Designing a minibinder for an LprI family protein

The target is a lysozyme inhibitor LprI family protein from Enterobacter hormaechei: MLNNSVQWDKFTYSLSMADNGKDISVSYEYNNKDYISESIAAMATLAMNKDELQKAELNNKLNIAARNYSDSDRQLNELWKYLPDSVKASMKKEQNMWINEKAKKCGKISDASSATTPLATRIGIYDCQTKMTDERFRYLGGDEEHGY

The starting binder has 74 residues: SLIELIFAKAKFGPDPPKFEIDDDGIATLTFNLDDLLSMSDDELIDYKKDVLKVLVPDISDEEADFLIRTAVNQ

The two are predicted to dock like this:
């Protein structure tokens, strides 16, 4: 969720993305009716500032990409956890090689989770990692629609 | 109690902006993000004026235009 709090000369407001990822909101304390028209105009302008809207869109895309990766990673780990120990032992080397190849091809999750990595790059790493993780889940016999 | 101002769908389409004042006195103005990102700068100016005229019905076109353009420069 993106939140910005800014203080103007006569009121304080916040800008936020709704949990649904489709709406953007400006909120402020409604306690000074002498400024109603100016406050509404300022908030509409700030909610419609293209630079702020673009940041909100990128942050929303990042949150979705990170959640998709987390879901795919959890799904694969659950499948792996329930494999018989003898199967896991026989496949351990291949699985470790695949993890390394995924990081080499997509980029590391540690970089995707780092605030110093550009937003578009972070989104790209998560999306690539998710795709490869879902492919691996299917390769190991998983059923995406029903789990396992 | 919650005070809610509902924008006419005919003027703003199927997903109009919303204005609400909650019981704690917090006002919230909400927009569809995709709609805002799809508009040109000139369309956004007109959209902002239309929103302002709904929220402040007594405002003139000239006053609304002045407030919107002045707010951009702050």
């Amino acid at each position: 969720m993106l939140n910005n709090s800014v203080q103007w000369d006569k009121f304080t407001y916040s800008l936020s993305m709704a949990d649904n990822g489709k709406d953007i909101s400006v909120s402020y304390e409604y306690n000074n009716k002498d400024y109603i028209s100016e406050s509404i105009a300022a908030m509409a302008t700030l909610a419609m500032n293209k630079d702020e809207l673009q940041k909100a869109e990128l942050n929303n895309k990042l949150n979705i990409a990170a959640r998709n990766y987390s879901d795919s990673d959890r799904q694969l780990n659950e499948l792996w956890k329930y494999l018989p120990d003898s199967v896991k032992a026989s496949m351990k080397k291949e699985q470790n090689m695949w993890i390394n190849e995924k990081a080499k091809k997509c980029g590391k999750i540690s970089d995707a989770s780092s605030a110093t990595t550009p937003l578009a790059t972070r989104i790209g790493i998560y999306d690539c990692q998710t795709k490869m993780t879902d492919e691996r889940f299917r390769y190991l016999g998983g059923d995406e629609e029903h789990g396992y | 109690s919650l005070i809610e101002l509902i924008f006419a769908k005919a003027k703003f389409g199927p997903d109009p902006p919303k204005f609400e004042i909650d019981d704690d006195g917090i006002a919230t103005l909400t927009f569809n993000l995709d709609d805002l990102l799809s508009m040109s700068d000139d369309e956004l100016i007109d959209y902002k004026k239309d929103v302002l005229k709904v929220l402040v019905p007594d405002i003139s076109d000239e006053e609304a235009d002045f407030l919107i353009r002045t707010a951009v420069n702050q």

The site combines a strand, target D23 to E29, with neighbouring helices that carry both nonpolar and charged side chains. The binder's second strand pairs with the target strand through backbone hydrogen bonds, while its second and third helices meet the helical surface. All structures and binding outcomes here come from computation, not experiment. Each variant is made from and compared with the parent sequence, the best design so far.

Variant 1. L33F/A71E comes out behind in the prediction. Binder L33, in the second helix, nestles among target M17, I24, L53 and E57, while A71, in the fourth, grazes target W8. The variant cannot be placed reliably. Phenylalanine may crowd the space that leucine fills, but the two changes are not separated.

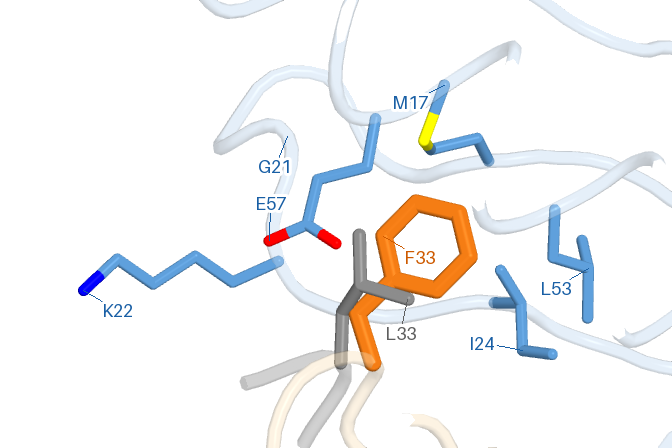
Binder L33F, with the old side chain gray, the new one orange, and target residues including M17, I24 and L53 blue. Here and below, any dashes link polar atoms that lie close in one sampled model; the discussion ignores those that don't recur across predictions.

Variant 2. L44F/K48E/L52F leaves predicted binding about level, so the parent sequence stays. The binder shifts, rearranging its third helix's contacts: position 44 moves from target K50 to M43 and A47, and position 48 from T45 and M48 to M43. Position 52, previously unengaged, reaches target I36 and I40. Gains and losses may cancel.

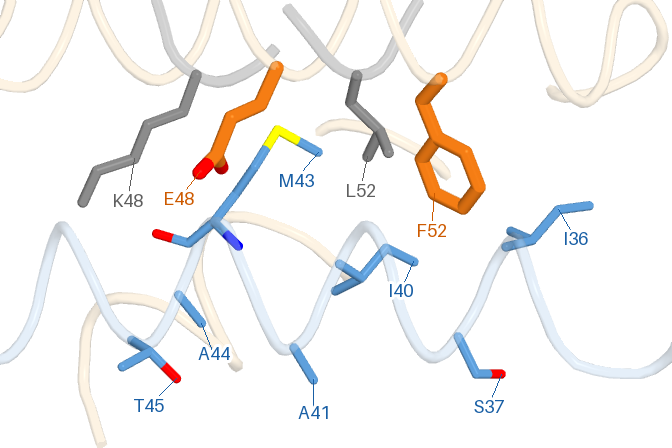
Binder K48E/L52F near target I36, I40, M43 and T45.

Variant 3. D41W is predicted to impair binding. Binder D41, in the third helix, forms a salt bridge with target K50, whereas the variant has no dependable binding arrangement. A bulky, uncharged ring may fit poorly here, though there are no new contacts to confirm that.

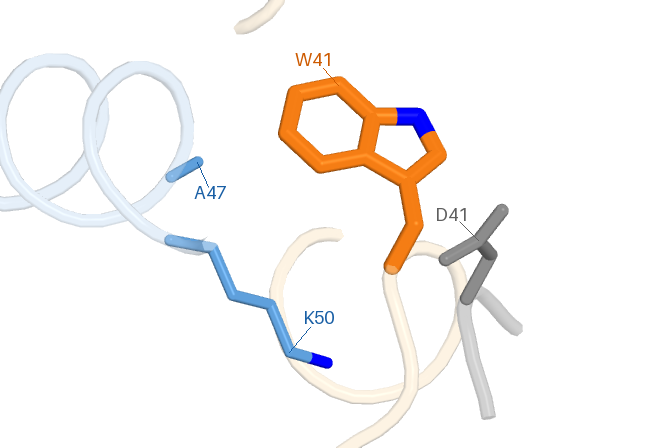
Binder D41W beside target A47 and K50.

Variant 4. With D15Y, the modelled interaction is essentially unchanged, and the change is not kept. Binder D15 lies in a loop near the similarly charged target D23. Tyrosine removes that pairing but finds no lasting partner as the binder shifts, suggesting that the repulsion costs little.

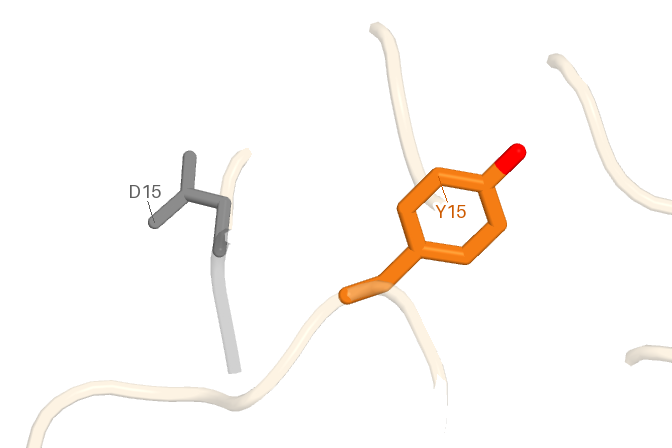
Binder D15Y, with the old binder laid onto the new pose.

Variant 5. A27K/L29V/L52N makes the modelled interaction weaker. Binder A27 and L29 form backbone hydrogen bonds with target Y28 and V26, while L52 has no consistent partner. The variant's placement is uncertain. A long lysine may disturb the strand pairing where alanine tucks against target Y28 and Y30, but any of the changes could contribute.

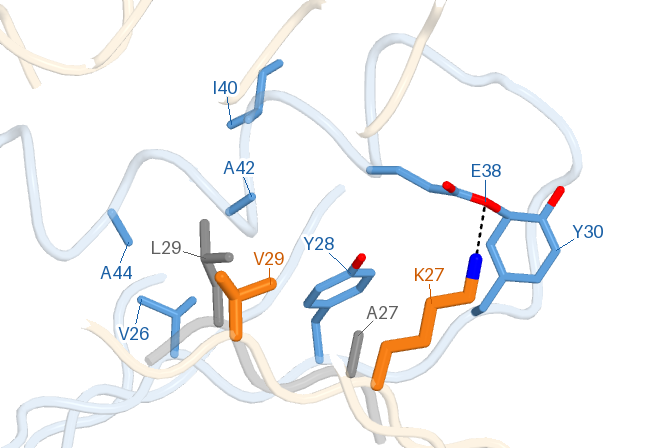
Binder A27K/L29V near target V26, Y28 and Y30.

Variant 6. K48F comes out far ahead in the prediction and gives the new parent sequence. Lysine in the binder's third helix lies against target T45 and M48; phenylalanine instead covers I40, M43, A44 and A47. The likely benefit is that a broad, uncharged ring shields this nonpolar patch from water.

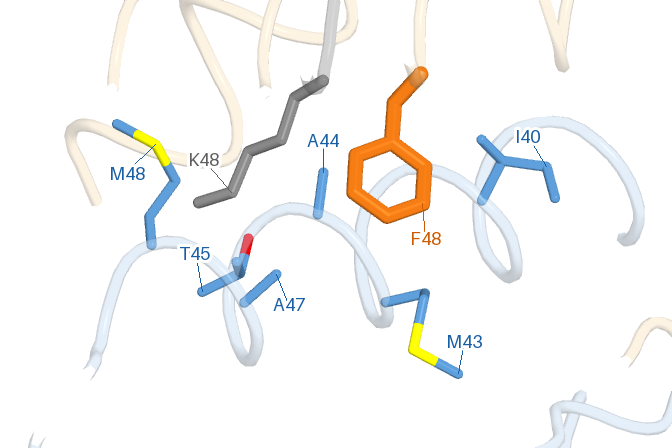
Binder K48F with target I40, M43, A44, T45, A47 and M48.

Variant 7. G25N/L37K is predicted to improve binding, and both changes are carried forward. Binder N25 keeps the strand's backbone hydrogen bond to target Y30 and now also rests against that residue. In the second helix, position 37 trades contact with target L53 and Q54 for a salt bridge to E57. Either the added packing or the charge pairing could be responsible.

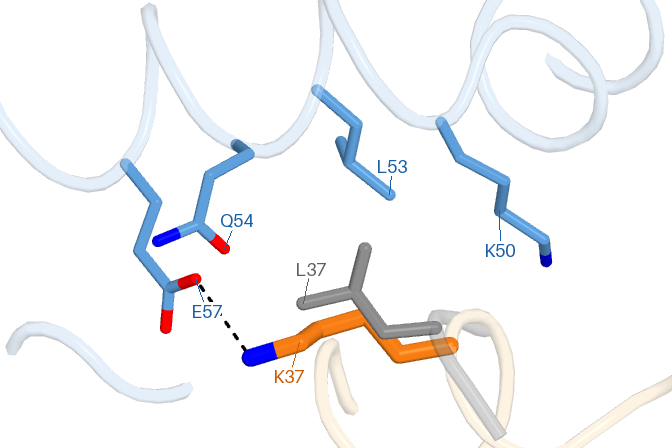
Binder L37K near target L53, Q54 and E57.

Variant 8. With F48I, the modelled interaction gets much weaker. Isoleucine still touches target I40, M43 and A44 but misses A47. Being nonpolar is apparently not enough at binder position 48: the ring's reach and shape seem to matter too.

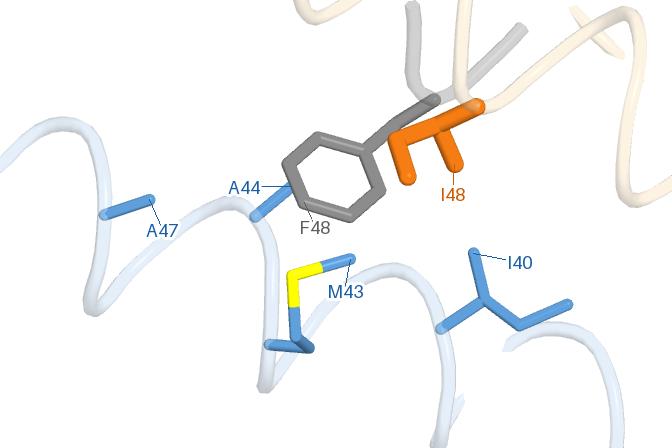
Binder F48I with target I40, M43, A44 and A47.

Variant 9. L33I/D42E/P57D comes out ahead in the prediction and becomes the parent sequence. Binder I33 retains leucine's contacts with target M17, K22, D23, I24 and L53 and adds E57. Binder positions 42, in the third helix, and 57, in a loop, have no persistent target contact before or after. A closer fit at 33 is plausible, but that change is not tested alone.

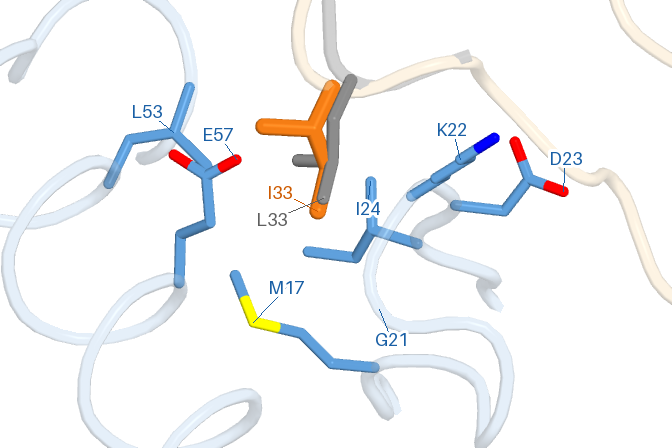
Binder L33I among target M17, I24, L53 and E57.

Variant 10. A27T makes no clear difference to predicted binding and is not retained. Threonine preserves the strand's hydrogen bonding and packing with target Y28, but it loses touch with Y30, as do binder I3, F19 and I21. New contacts, including a salt bridge from binder E63 to target K33, may compensate.

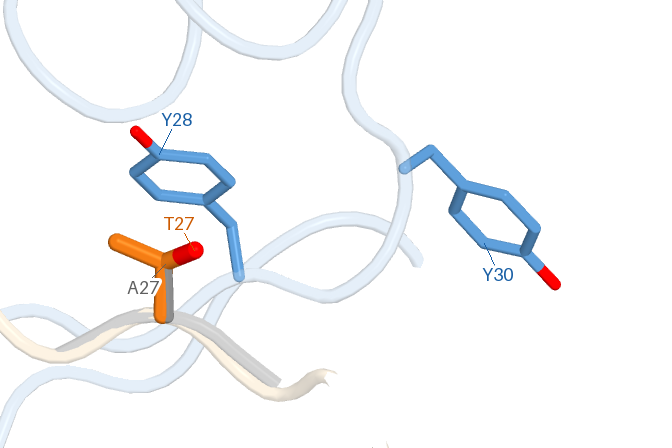
Binder A27T beside target Y28 and Y30.

Variant 11. D41S/F48Y is predicted to impair binding severely. Binder position 41 touches target M48 as either aspartate or serine. Y48 keeps target I40, M43 and A44 but, like isoleucine, loses A47. Its polar hydroxyl may suit this nonpolar patch poorly, although a contribution from D41S cannot be excluded.

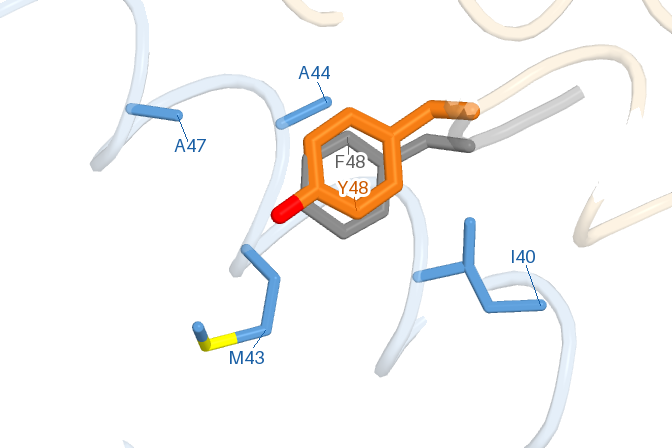
Binder F48Y with target I40, M43, A44 and A47.

Variant 12. L36F/L55E/A71K falls behind in the prediction. Binder position 36, in the second helix, extends from target A47 to I24, M43 and L53 as well, while binder I33 loses M17, D23 and I24, suggesting competition for space. In the third helix, E55 keeps target I40 but exchanges I36 for a hydrogen bond to Y30. Binder position 71 stays against target A41. No single change can be blamed.

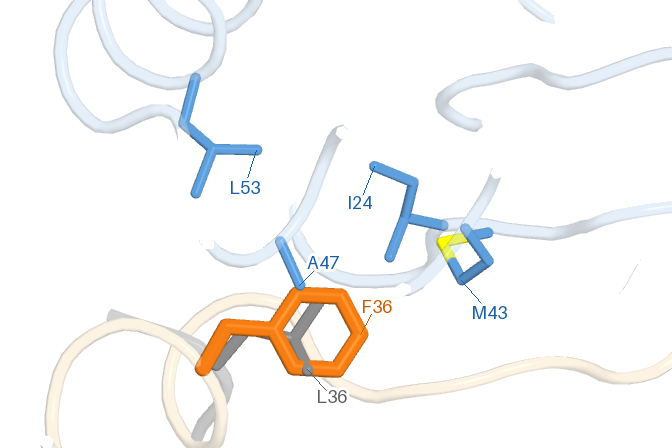
Binder L36F among target I24, M43, A47 and L53.

Variant 13. The modelled interaction gets weaker with I3L/F31Y/N32S. Binder position 3, in the first helix, loses contact with target Y30. On the binder strand, Y31 retains the backbone bond to target I24 and contact with M43, and position 32 still only brushes K22 and D23. These small differences do not clearly explain the result.

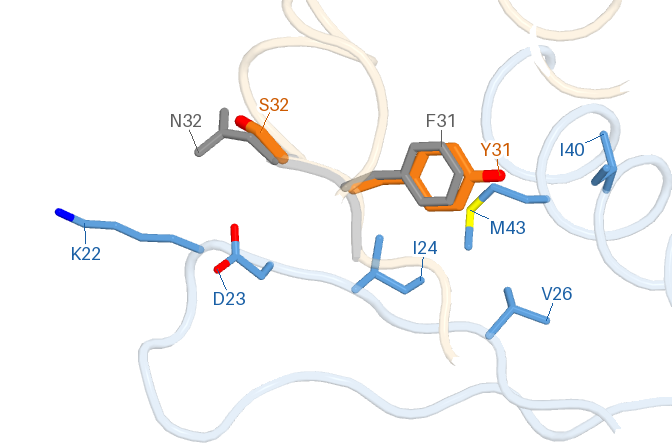
Binder F31Y/N32S near target K22, D23, I24 and M43.

Variant 14. L29F comes out far behind in the prediction. This strand position keeps its backbone bond to target V26, and the ring adds contacts with Y28, S39 and I40. However, binder I3, F19 and N25 no longer rest against target Y30. Accommodating the larger side chain may spoil the fit farther along the strand.

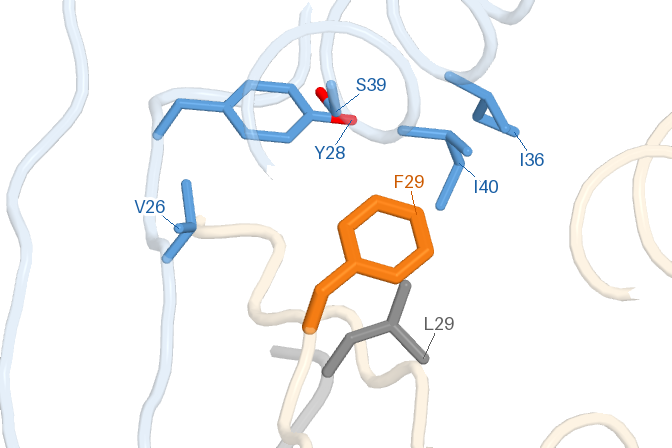
Binder L29F near target V26, Y28, S39 and I40.

Variant 15. K37S/F48V/L67T is predicted to impair binding greatly. Binder S37 gives up lysine's salt bridge to target E57 and hydrogen bond to Q54. V48 reaches target I40 and A44 but neither M43 nor A47, while position 67, in the fourth helix, still just skims target S37. The losses at 48 echo F48I, though those at binder position 37 may also matter.

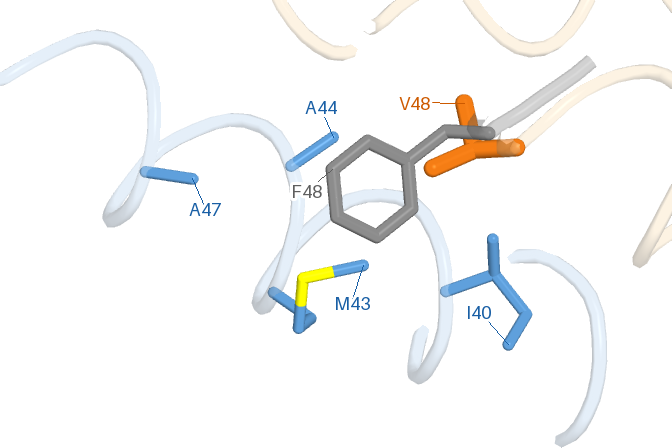
Binder F48V with target I40, M43, A44 and A47.

Variant 16. L44K makes the modelled interaction much weaker. Lysine keeps this third-helix position against target A47 and M48, even adding a hydrogen bond to the A47 backbone. Binder K37 and M39, however, lose hydrogen bonds to target Q54 and K50. The new bond probably cannot repay those losses and the cost of placing a charge against nonpolar residues.

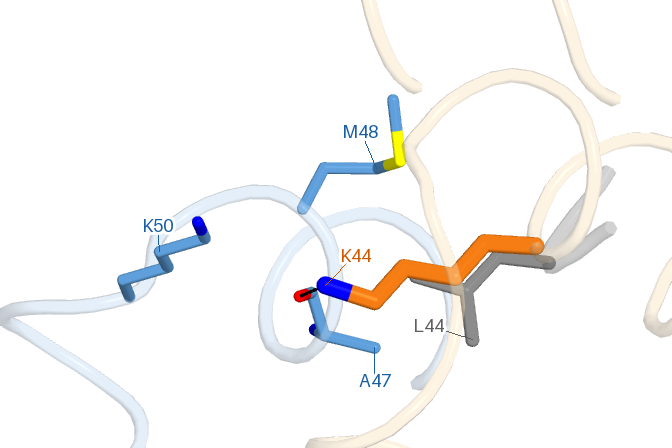
Binder L44K beside target A47, M48 and K50.

Variant 17. F31M/L44E ends up far behind in the prediction. Binder M31 holds the backbone bond to target I24 but loses M43. E44 keeps target M48 and trades A47 for a salt bridge with K50. Together with L44K, this suggests that position 44 prefers a nonpolar side chain, although losing the ring at 31 may share the blame.

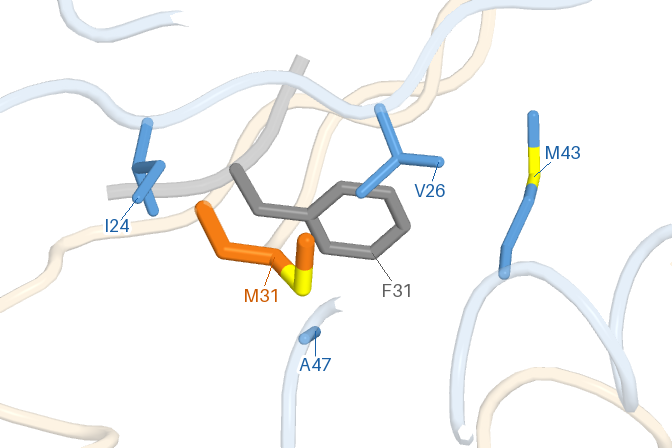
Binder F31M near target I24, V26, M43 and A47.

The best design is variant 9, which carries G25N/L33I/L37K/D42E/K48F/P57D and comes out far ahead of the start in the prediction, with a confidently modelled interface: SLIELIFAKAKFGPDPPKFEIDDDNIATLTFNIDDLKSMSDEELIDYFKDVLKVLVDDISDEEADFLIRTAVNQ

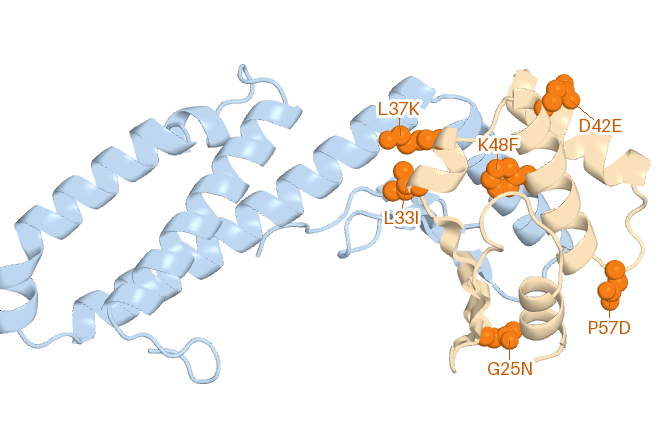
The final complex, with the target pale blue, the binder pale orange and side chains that differ from the start as orange spheres.

The predictions favor a binder whose residues 25 to 31 pair with the target strand while its helices cover the adjacent nonpolar surface. The clearest preference is phenylalanine at binder position 48, spanning target I40, M43, A44 and A47, supported by a nonpolar residue such as leucine at 44 against A47 and M48. With less certainty, since the changes come in groups, they favor binder N25 against target Y30, F31 against M43, aliphatic side chains at 33 and 36, and K37 paired with target E57.

The predictions argue against smaller side chains at binder position 48, and probably tyrosine too. They also disfavor charge at 44 and bulky rings at 29 or 41. An added hydrogen bond or extra contact seems a poor trade when it disturbs the fit on the target's nonpolar helical patch or around its Y30.